Our target was a DUF86 domain-containing protein from Methanoregula, and our binder was a 76-residue minibinder.

Target sequence: MREYRLLLEDILKAAEDIRNFTQGISMEHFVADEKTRSAVLYKFAVMGEATKLLPDQVRAQYPDIPWRSIAGLRDKVIHGYIGVDYELLWETIDKKIPVVIEGLHRILKDVP

Starting binder: MTRAEELRQEMIELGRRFVRDVKLVFDDVAEDLGLPSAGPDDLTEDDREELEFITTNARRLFARLQAAYEAELAAQ

Predicted starting complex, target first:
Amino acid sequence: MREYRLLLEDILKAAEDIRNFTQGISMEHFVADEKTRSAVLYKFAVMGEATKLLPDQVRAQYPDIPWRSIAGLRDKVIHGYIGVDYELLWETIDKKIPVVIEGLHRILKDVP
Amino acid sequence: MTRAEELRQEMIELGRRFVRDVKLVFDDVAEDLGLPSAGPDDLTEDDREELEFITTNARRLFARLQAAYEAELAAQ
Repeated sequence: MREYRLLLEDILKAAEDIRNFTQGISMEHFVADEKTRSAVLYKFAVMGEATKLLPDQVRAQYPDIPWRSIAGLRDKVIHGYIGVDYELLWETIDKKIPVVIEGLHRILKDVP
Repeated sequence: MTRAEELRQEMIELGRRFVRDVKLVFDDVAEDLGLPSAGPDDLTEDDREELEFITTNARRLFARLQAAYEAELAAQ
């Protein structure tokens, strides 16, 4: 088994967890729910760290995945005392998480 | 430190975080491309979207901190 397959699985699992934690609720509910927000932030951190650990040649092989954005988002949502604007985070989840999940499913079908 | 002083310090720290976050986008692009530095023409659309997130986040958080600071002063 290739080492980086586990990293890809970790990225996918984290993205799916974010989707599962946020499905069926409204943005207003998400913004008000500190427990859900904290869980989502943790999953962003996991996803970003796993992305940073991927070998450069793996990322280069699948350039349609926004690897830099995924890795960089961890730094924006976890760093700092101030945190993140949770309405913006909700918008980002709605827009980007499905793309990440779809892309990782495609990649994992091709990797042994 | 007073509540107003804490809010002022948070706004300063937000500014420092904004500058650091923008720099990291360009640094990461430069590293991937093997360049000593990256410019705007080196960014992909995804990189530009990331900068948009950074900018929007900082603007919204600063507006909230500024409103809280003004409310704190008005309560004196």

The site ran along the target's helices and adjoining loops. It offered positive charges at R68, K76 and K96, negative ones at D85 and E91, and nonpolar surface at L73, I82, V84 and L88. The binder faced it with two helices. Each step made one or more substitutions in the parent, meaning the best design up to that point. Every structure and binding effect described here was computed, and none was measured.

## Step 1: D21→F

We began on the binder's first helix with D21→F, replacing an aspartate that rested against the target's K76. Predicted binding was greatly reduced, and the model found no reliable placement for the binder. A bulky, uncharged ring was probably a poor substitute for a small acid beside a lysine.

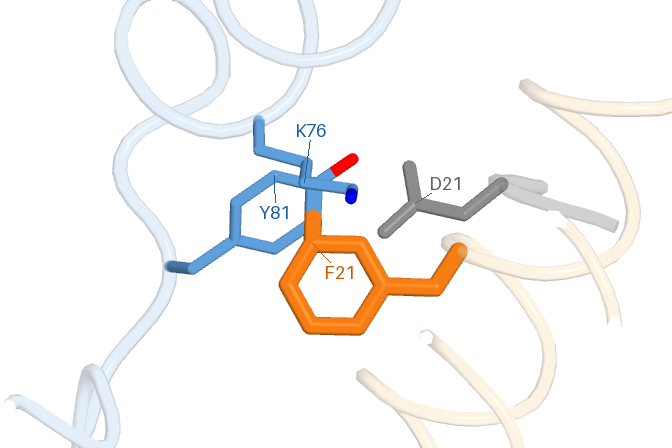
Binder substitution D21→F near target K76 and Y81, with the old side chain gray, the new one orange and target residues blue. Each close-up shows one of several predicted models, with close polar atoms joined by dashes; some don't hold up in repeat predictions, and the text doesn't count them.

## Step 2: R60→Y/R64→Y

On the second helix, R60→Y/R64→Y replaced two arginines that both formed salt bridges with the target's D85. This variant was far less likely to bind, by the model, and its position was uncertain. Tyrosine cannot supply a positive charge, which may explain the loss, although we could not separate the two substitutions.

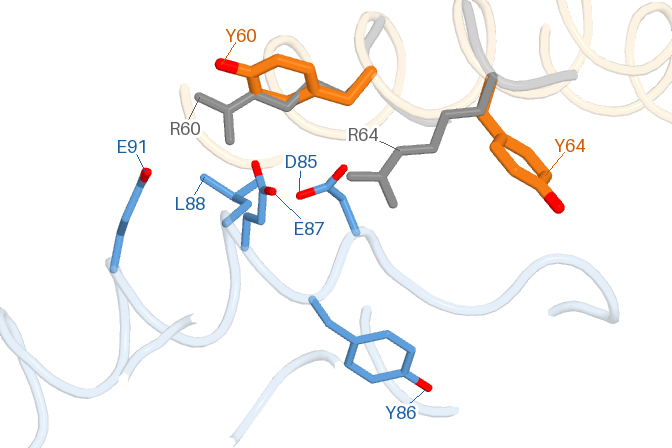
R60→Y/R64→Y laid onto the parent's pose, beside target D85, E87, L88 and E91.

## Step 3: D32→Y/D46→Y

Next came D32→Y/D46→Y. The binder's D32 had paired with the target's R68, while its D46 lay against target P66. The result was a much poorer predicted binder, with no trustworthy complex to inspect. Lost charge and added bulk near R68 were both plausible causes.

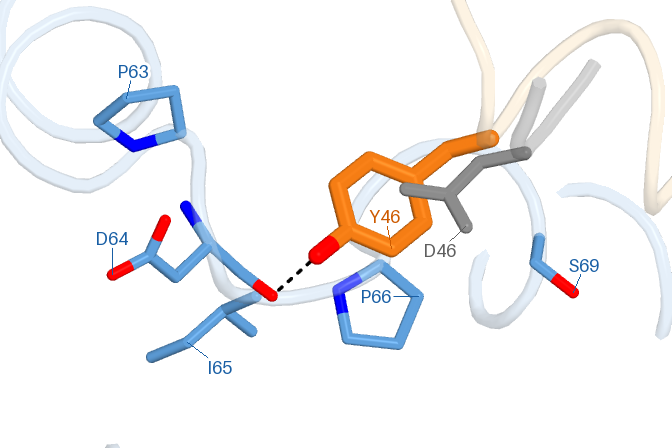
D46→Y beside target I65, P66 and S69.

## Step 4: E10→Q/E50→L

E10→Q/E50→L removed two acids from the binder: E10 had touched target I82, and E50 had formed a salt bridge with target K76. Predicted binding was improved, and this became the parent.

Q10 only grazed I82, while L50 settled against the target's R68, S69 and G72. Binder D21 took up a salt bridge with K76, and binder D46 gained hydrogen bonds to the backbone of R68 and S69. Leucine may have suited the shallow surface at a glycine, but neither substitution was tested alone.

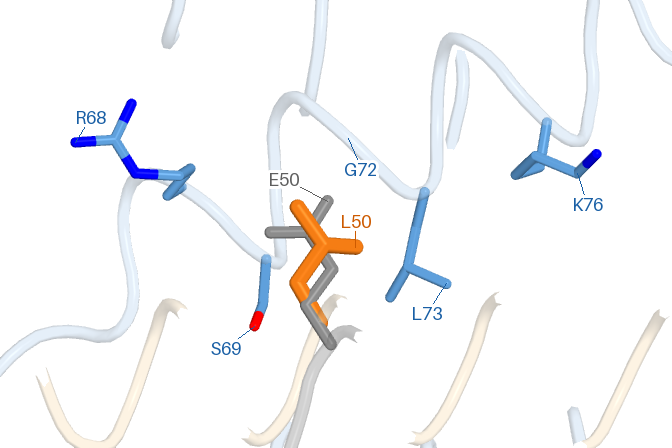
E50→L among target R68, S69, G72, L73 and K76.

## Step 5: E49→Q/R60→S

With E49→Q/R60→S, two charged residues became neutral. E49 had paired with the target's K95 and K96, and R60 with its D85 and E91. The combination was predicted to be very harmful. No dependable pose emerged, but the likely cost was the loss of salt bridges at one or both positions.

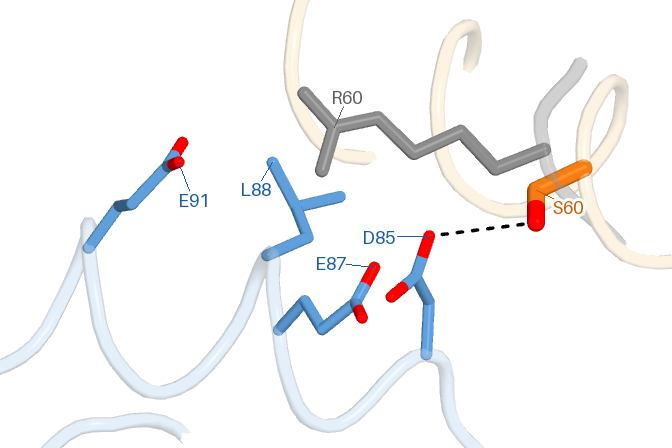
R60→S near target D85, E87, L88 and E91.

## Step 6: F53→Y

Now consider a single added hydroxyl. F53→Y altered the ring at the center of the interface, among the target's L73, K76, L88 and T92. By the model, this design was much less likely to bind.

Tyrosine kept L73, L88 and T92 but left K76, and binder N57 lost its contact with target V84. Perhaps the hydroxyl at the ring's tip found no good partner in this largely nonpolar patch.

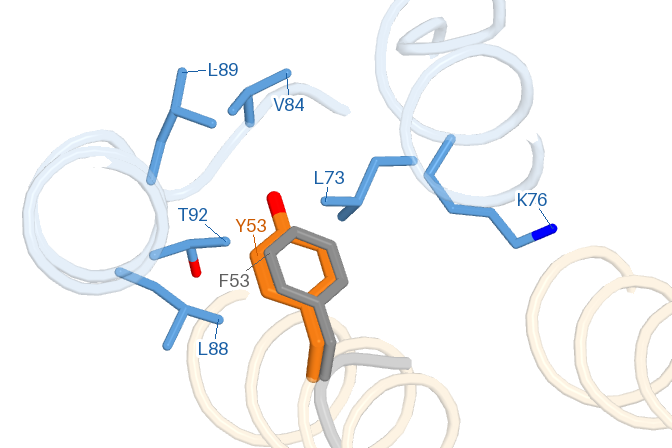
F53→Y among target L73, K76, V84, L88 and T92.

## Step 7: D46→E

D46→E lengthened an acid that touched target P66 and made hydrogen bonds to S69 and the backbone of R68. Predicted binding was reduced. Glutamate retained only the P66 contact. Since the charge was the same, reach was the likely issue: aspartate seemed better sized to meet the start of that target helix.

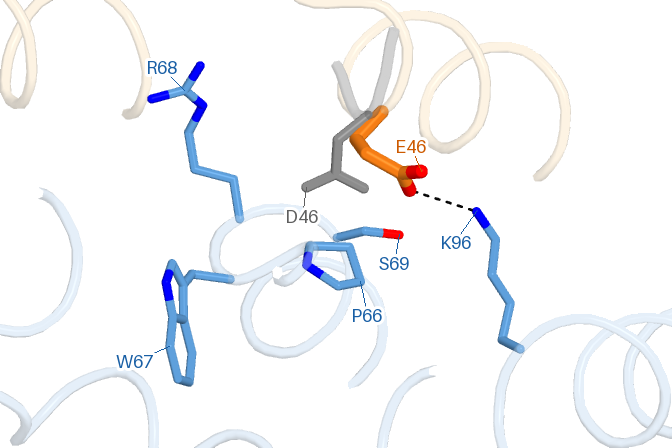
D46→E beside target P66, W67, R68 and S69.

## Step 8: R17→E

R17→E reversed a charge on the first helix, where arginine only brushed the target from H79 to I82. The substitution was predicted to be helpful and was carried forward.

Glutamate formed a salt bridge with target K76, lay against G80 and Y81, and hydrogen-bonded to the backbone of Y81 and I82. A carboxylate can engage a lysine and backbone NH groups together, which apparently outweighed the hydrogen bonds lost at binder D46.

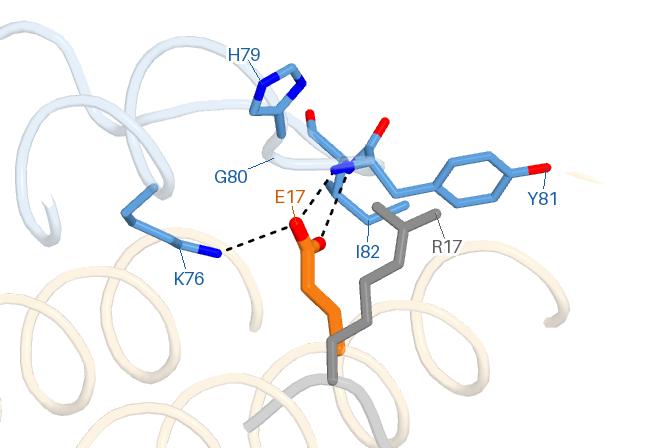
R17→E near target K76, G80, Y81 and I82.

## Step 9: E17→T/N57→M

E17→T/N57→M replaced that glutamate along with N57, which touched the target's V84 and L88 and hydrogen-bonded to the backbone of D85. We got a far poorer predicted binder, which the model could not place with confidence. Threonine is short and uncharged, and methionine lacks an amide, so both links to the target's loop backbone may have failed.

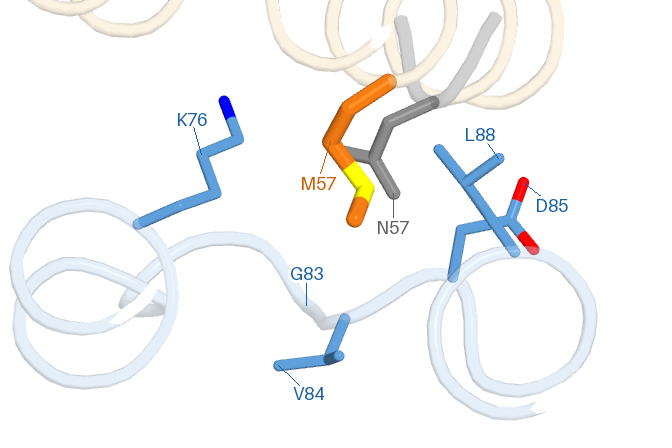
N57→M near target G83, V84, D85 and L88.

## Step 10: E17→M/R60→N

In E17→M/R60→N, the outgoing residues were the glutamate holding target K76 and the nearby loop, and the arginine paired with target D85 and E91. Predicted binding was sharply reduced.

Methionine touched G80 and I82 without the polar bonds, and asparagine offered just a hydrogen bond to D85. Both stayed in contact, suggesting that proximity could not replace the missing salt bridges.

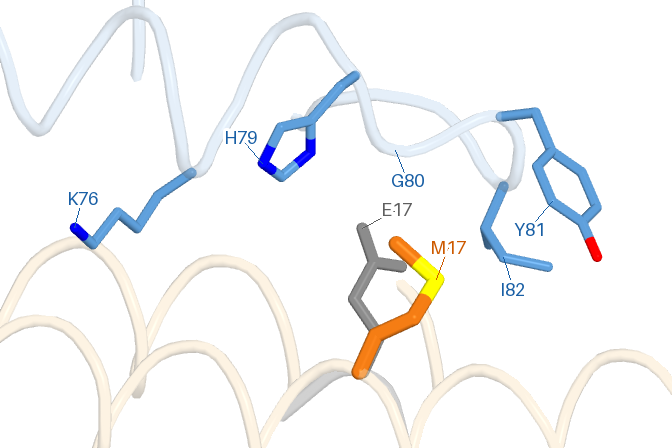
E17→M beside target K76, G80, Y81 and I82.

## Step 11: D47→Q

D47→Q put a neutral amide in place of an acid paired with the target's R68. The model made this variant less likely to bind. Glutamine still leaned on R68, but the salt bridge was gone. Binder D46 regained backbone hydrogen bonds without making up the difference, so the charge at 47 probably mattered.

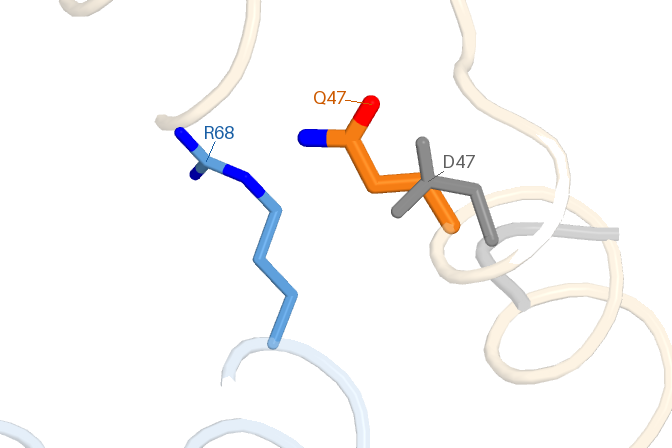
D47→Q next to target R68.

## Step 12: T44→Q

In the binder's loop, T44→Q changed a threonine that skimmed target R68. It was predicted to be harmless, though no real help, and the parent stayed. Glutamine found no lasting partner on the target, as we might expect at the rim of an interface.

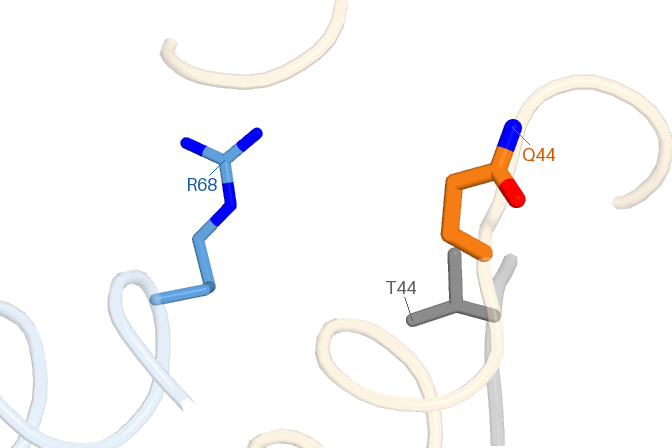
T44→Q near target R68.

## Step 13: N57→S

N57→S shortened the residue that lay against target V84 and L88 and bonded to the backbone of D85. This was predicted to be strongly harmful.

Serine hardly reached the target, and binder R60 exchanged its salt bridge with target E91 for one with E87. Being polar was evidently not enough; the position seemed to need asparagine's length and amide geometry.

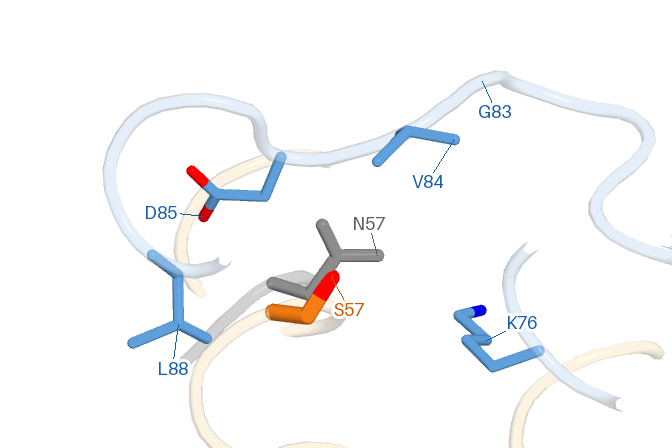
N57→S near target K76, V84, D85 and L88.

## Step 14: E49→D/F53→W

E49→D/F53→W shortened the acid paired with target K96 and enlarged the ring touching target L73, K76, V84, L88 and T92. This gave a better predicted binder, which became the parent.

D49 kept the salt bridge. W53 covered L73, V84 and L88 and added a hydrogen bond to T92. Tryptophan may have placed its polar group more usefully than tyrosine had, though the aspartate could also have contributed.

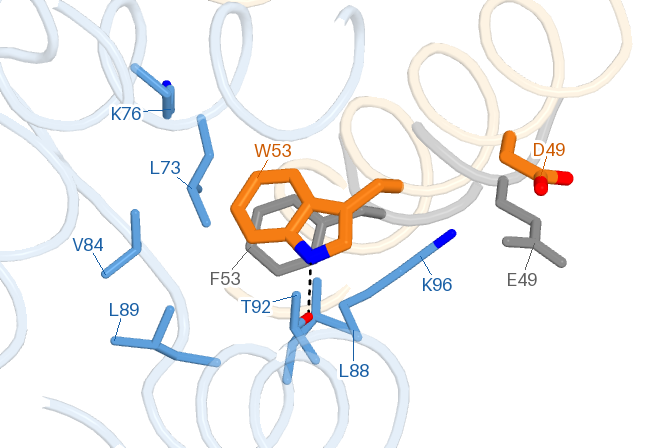
E49→D/F53→W with target L73, V84, L88, T92 and K96.

## Step 15: L50→S/L61→I

L50→S/L61→I changed two leucines, the first against target R68, S69 and G72, the second against target V84 and D85. Predicted binding was essentially unchanged, and the parent was retained.

Serine hydrogen-bonded to S69, while isoleucine kept its predecessor's partners and added target I82. Either both substitutions were tolerated or their effects canceled, so leucine at 50 did not look indispensable.

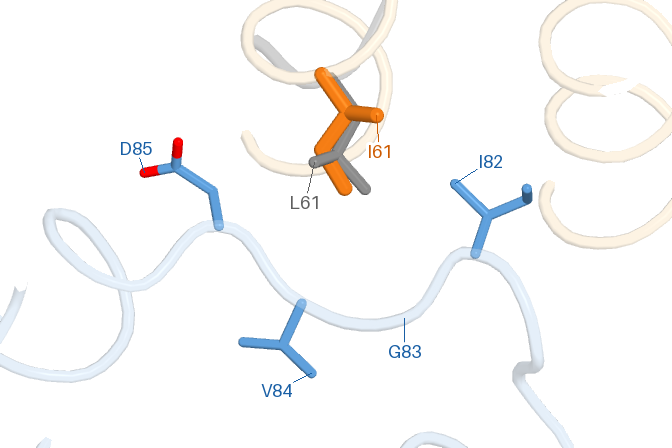
L61→I beside target I82, V84 and D85.

## Step 16: L14→W/L61→K

L14→W/L61→K also replaced two leucines, one touching target I82 and the other target V84 and D85. By the model, binding became far less likely.

Both new residues touched I82, and lysine kept V84 and D85, while binder Q10 and E13 lost hold of I82. These shifts did not fully explain so large a drop. Crowding by tryptophan or partial burial of lysine's charge were possibilities.

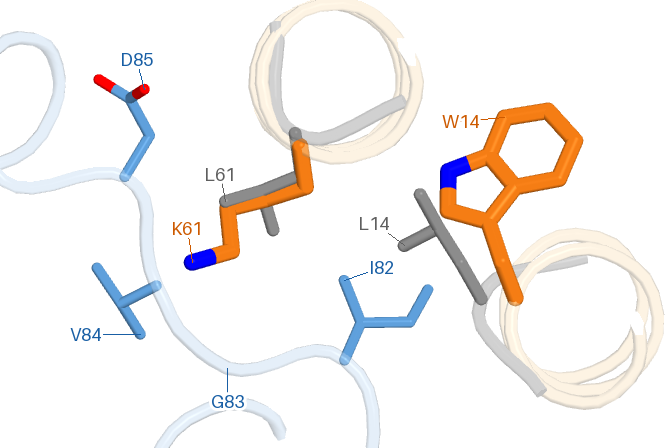
L14→W/L61→K around target I82, G83, V84 and D85.

## Step 17: D46→E/W53→A

D46→E/W53→A altered the aspartate hydrogen-bonded to target W67, R68 and S69, and the tryptophan contacting target L73, V84, L88 and T92. Predicted binding was heavily reduced.

Glutamate again kept only target P66, and alanine scarcely reached L88. D46→E alone had cost less in an earlier parent, so removing the ring probably added to the damage.

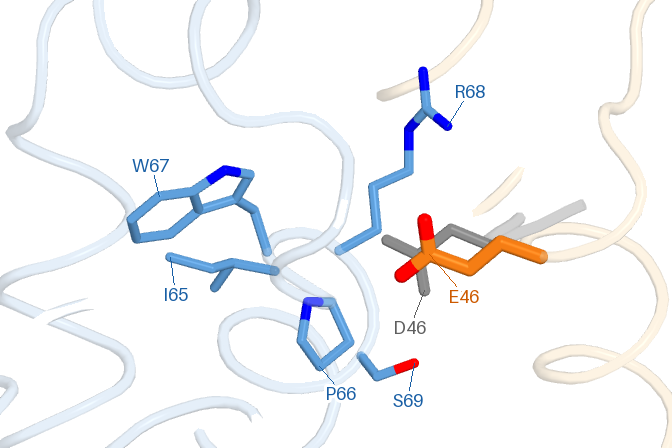
D46→E near target P66, W67, R68 and S69.

## Step 18: D32→Q/W53→S

D32→Q/W53→S replaced an acid paired with target R68, together with the same central tryptophan. The variant was a much poorer predicted binder. Glutamine traded the salt bridge for a hydrogen bond, and serine made only glancing contact with target L88. The uncovered nonpolar patch was a likely cause, perhaps compounded by the lost charge.

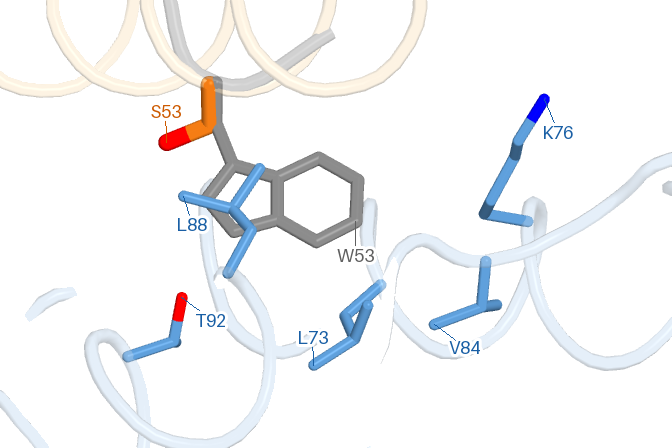
W53→S among target L73, V84, L88 and T92.

## What the predictions favored

The best design overall came from step 14 and carried E10→Q/R17→E/E49→D/E50→L/F53→W. It was a far better predicted binder than the start, with a confidently modelled interface.

Its sequence: MTRAEELRQQMIELGREFVRDVKLVFDDVAEDLGLPSAGPDDLTEDDRDLLEWITTNARRLFARLQAAYEAELAAQ

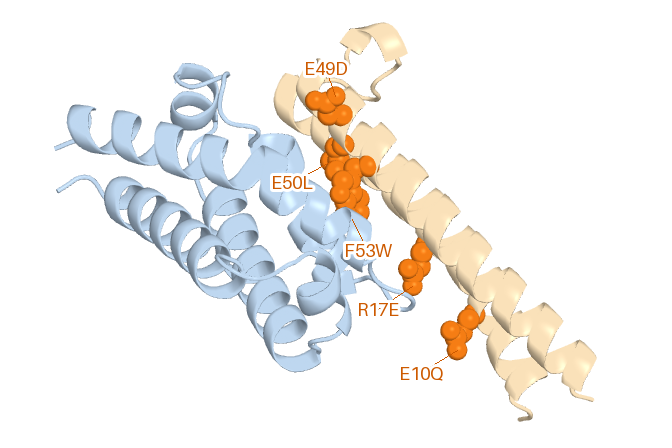
The whole final complex, with the target pale blue, the binder pale orange and side chains that differ from the start as orange spheres.

So what did this target want? At the center, the predictions favored a large aromatic at binder position 53, over target L73, V84 and L88. Tryptophan or phenylalanine served, whereas designs with tyrosine, alanine or serine fared badly. They also favored side chains sized to bond with the target's backbone: glutamate at 17, aspartate at 46 and asparagine at 57.

Around these, the preferred designs matched charges. Binder E17 and D21 met target K76, binder D32 and D47 met R68, binder D49 met K96, and binder R60 met D85 and E91. The evidence for positions 32, 49 and 60 came only from paired substitutions.

There appeared to be room to vary binder position 44, to use leucine or serine at 50, and to use leucine or isoleucine at 61. The things to avoid, by the model, were neutralizing those charge pairs, changing the reach of the backbone-binding residues, stripping away the central ring, and combining extra bulk at 14 with a positive charge at 61.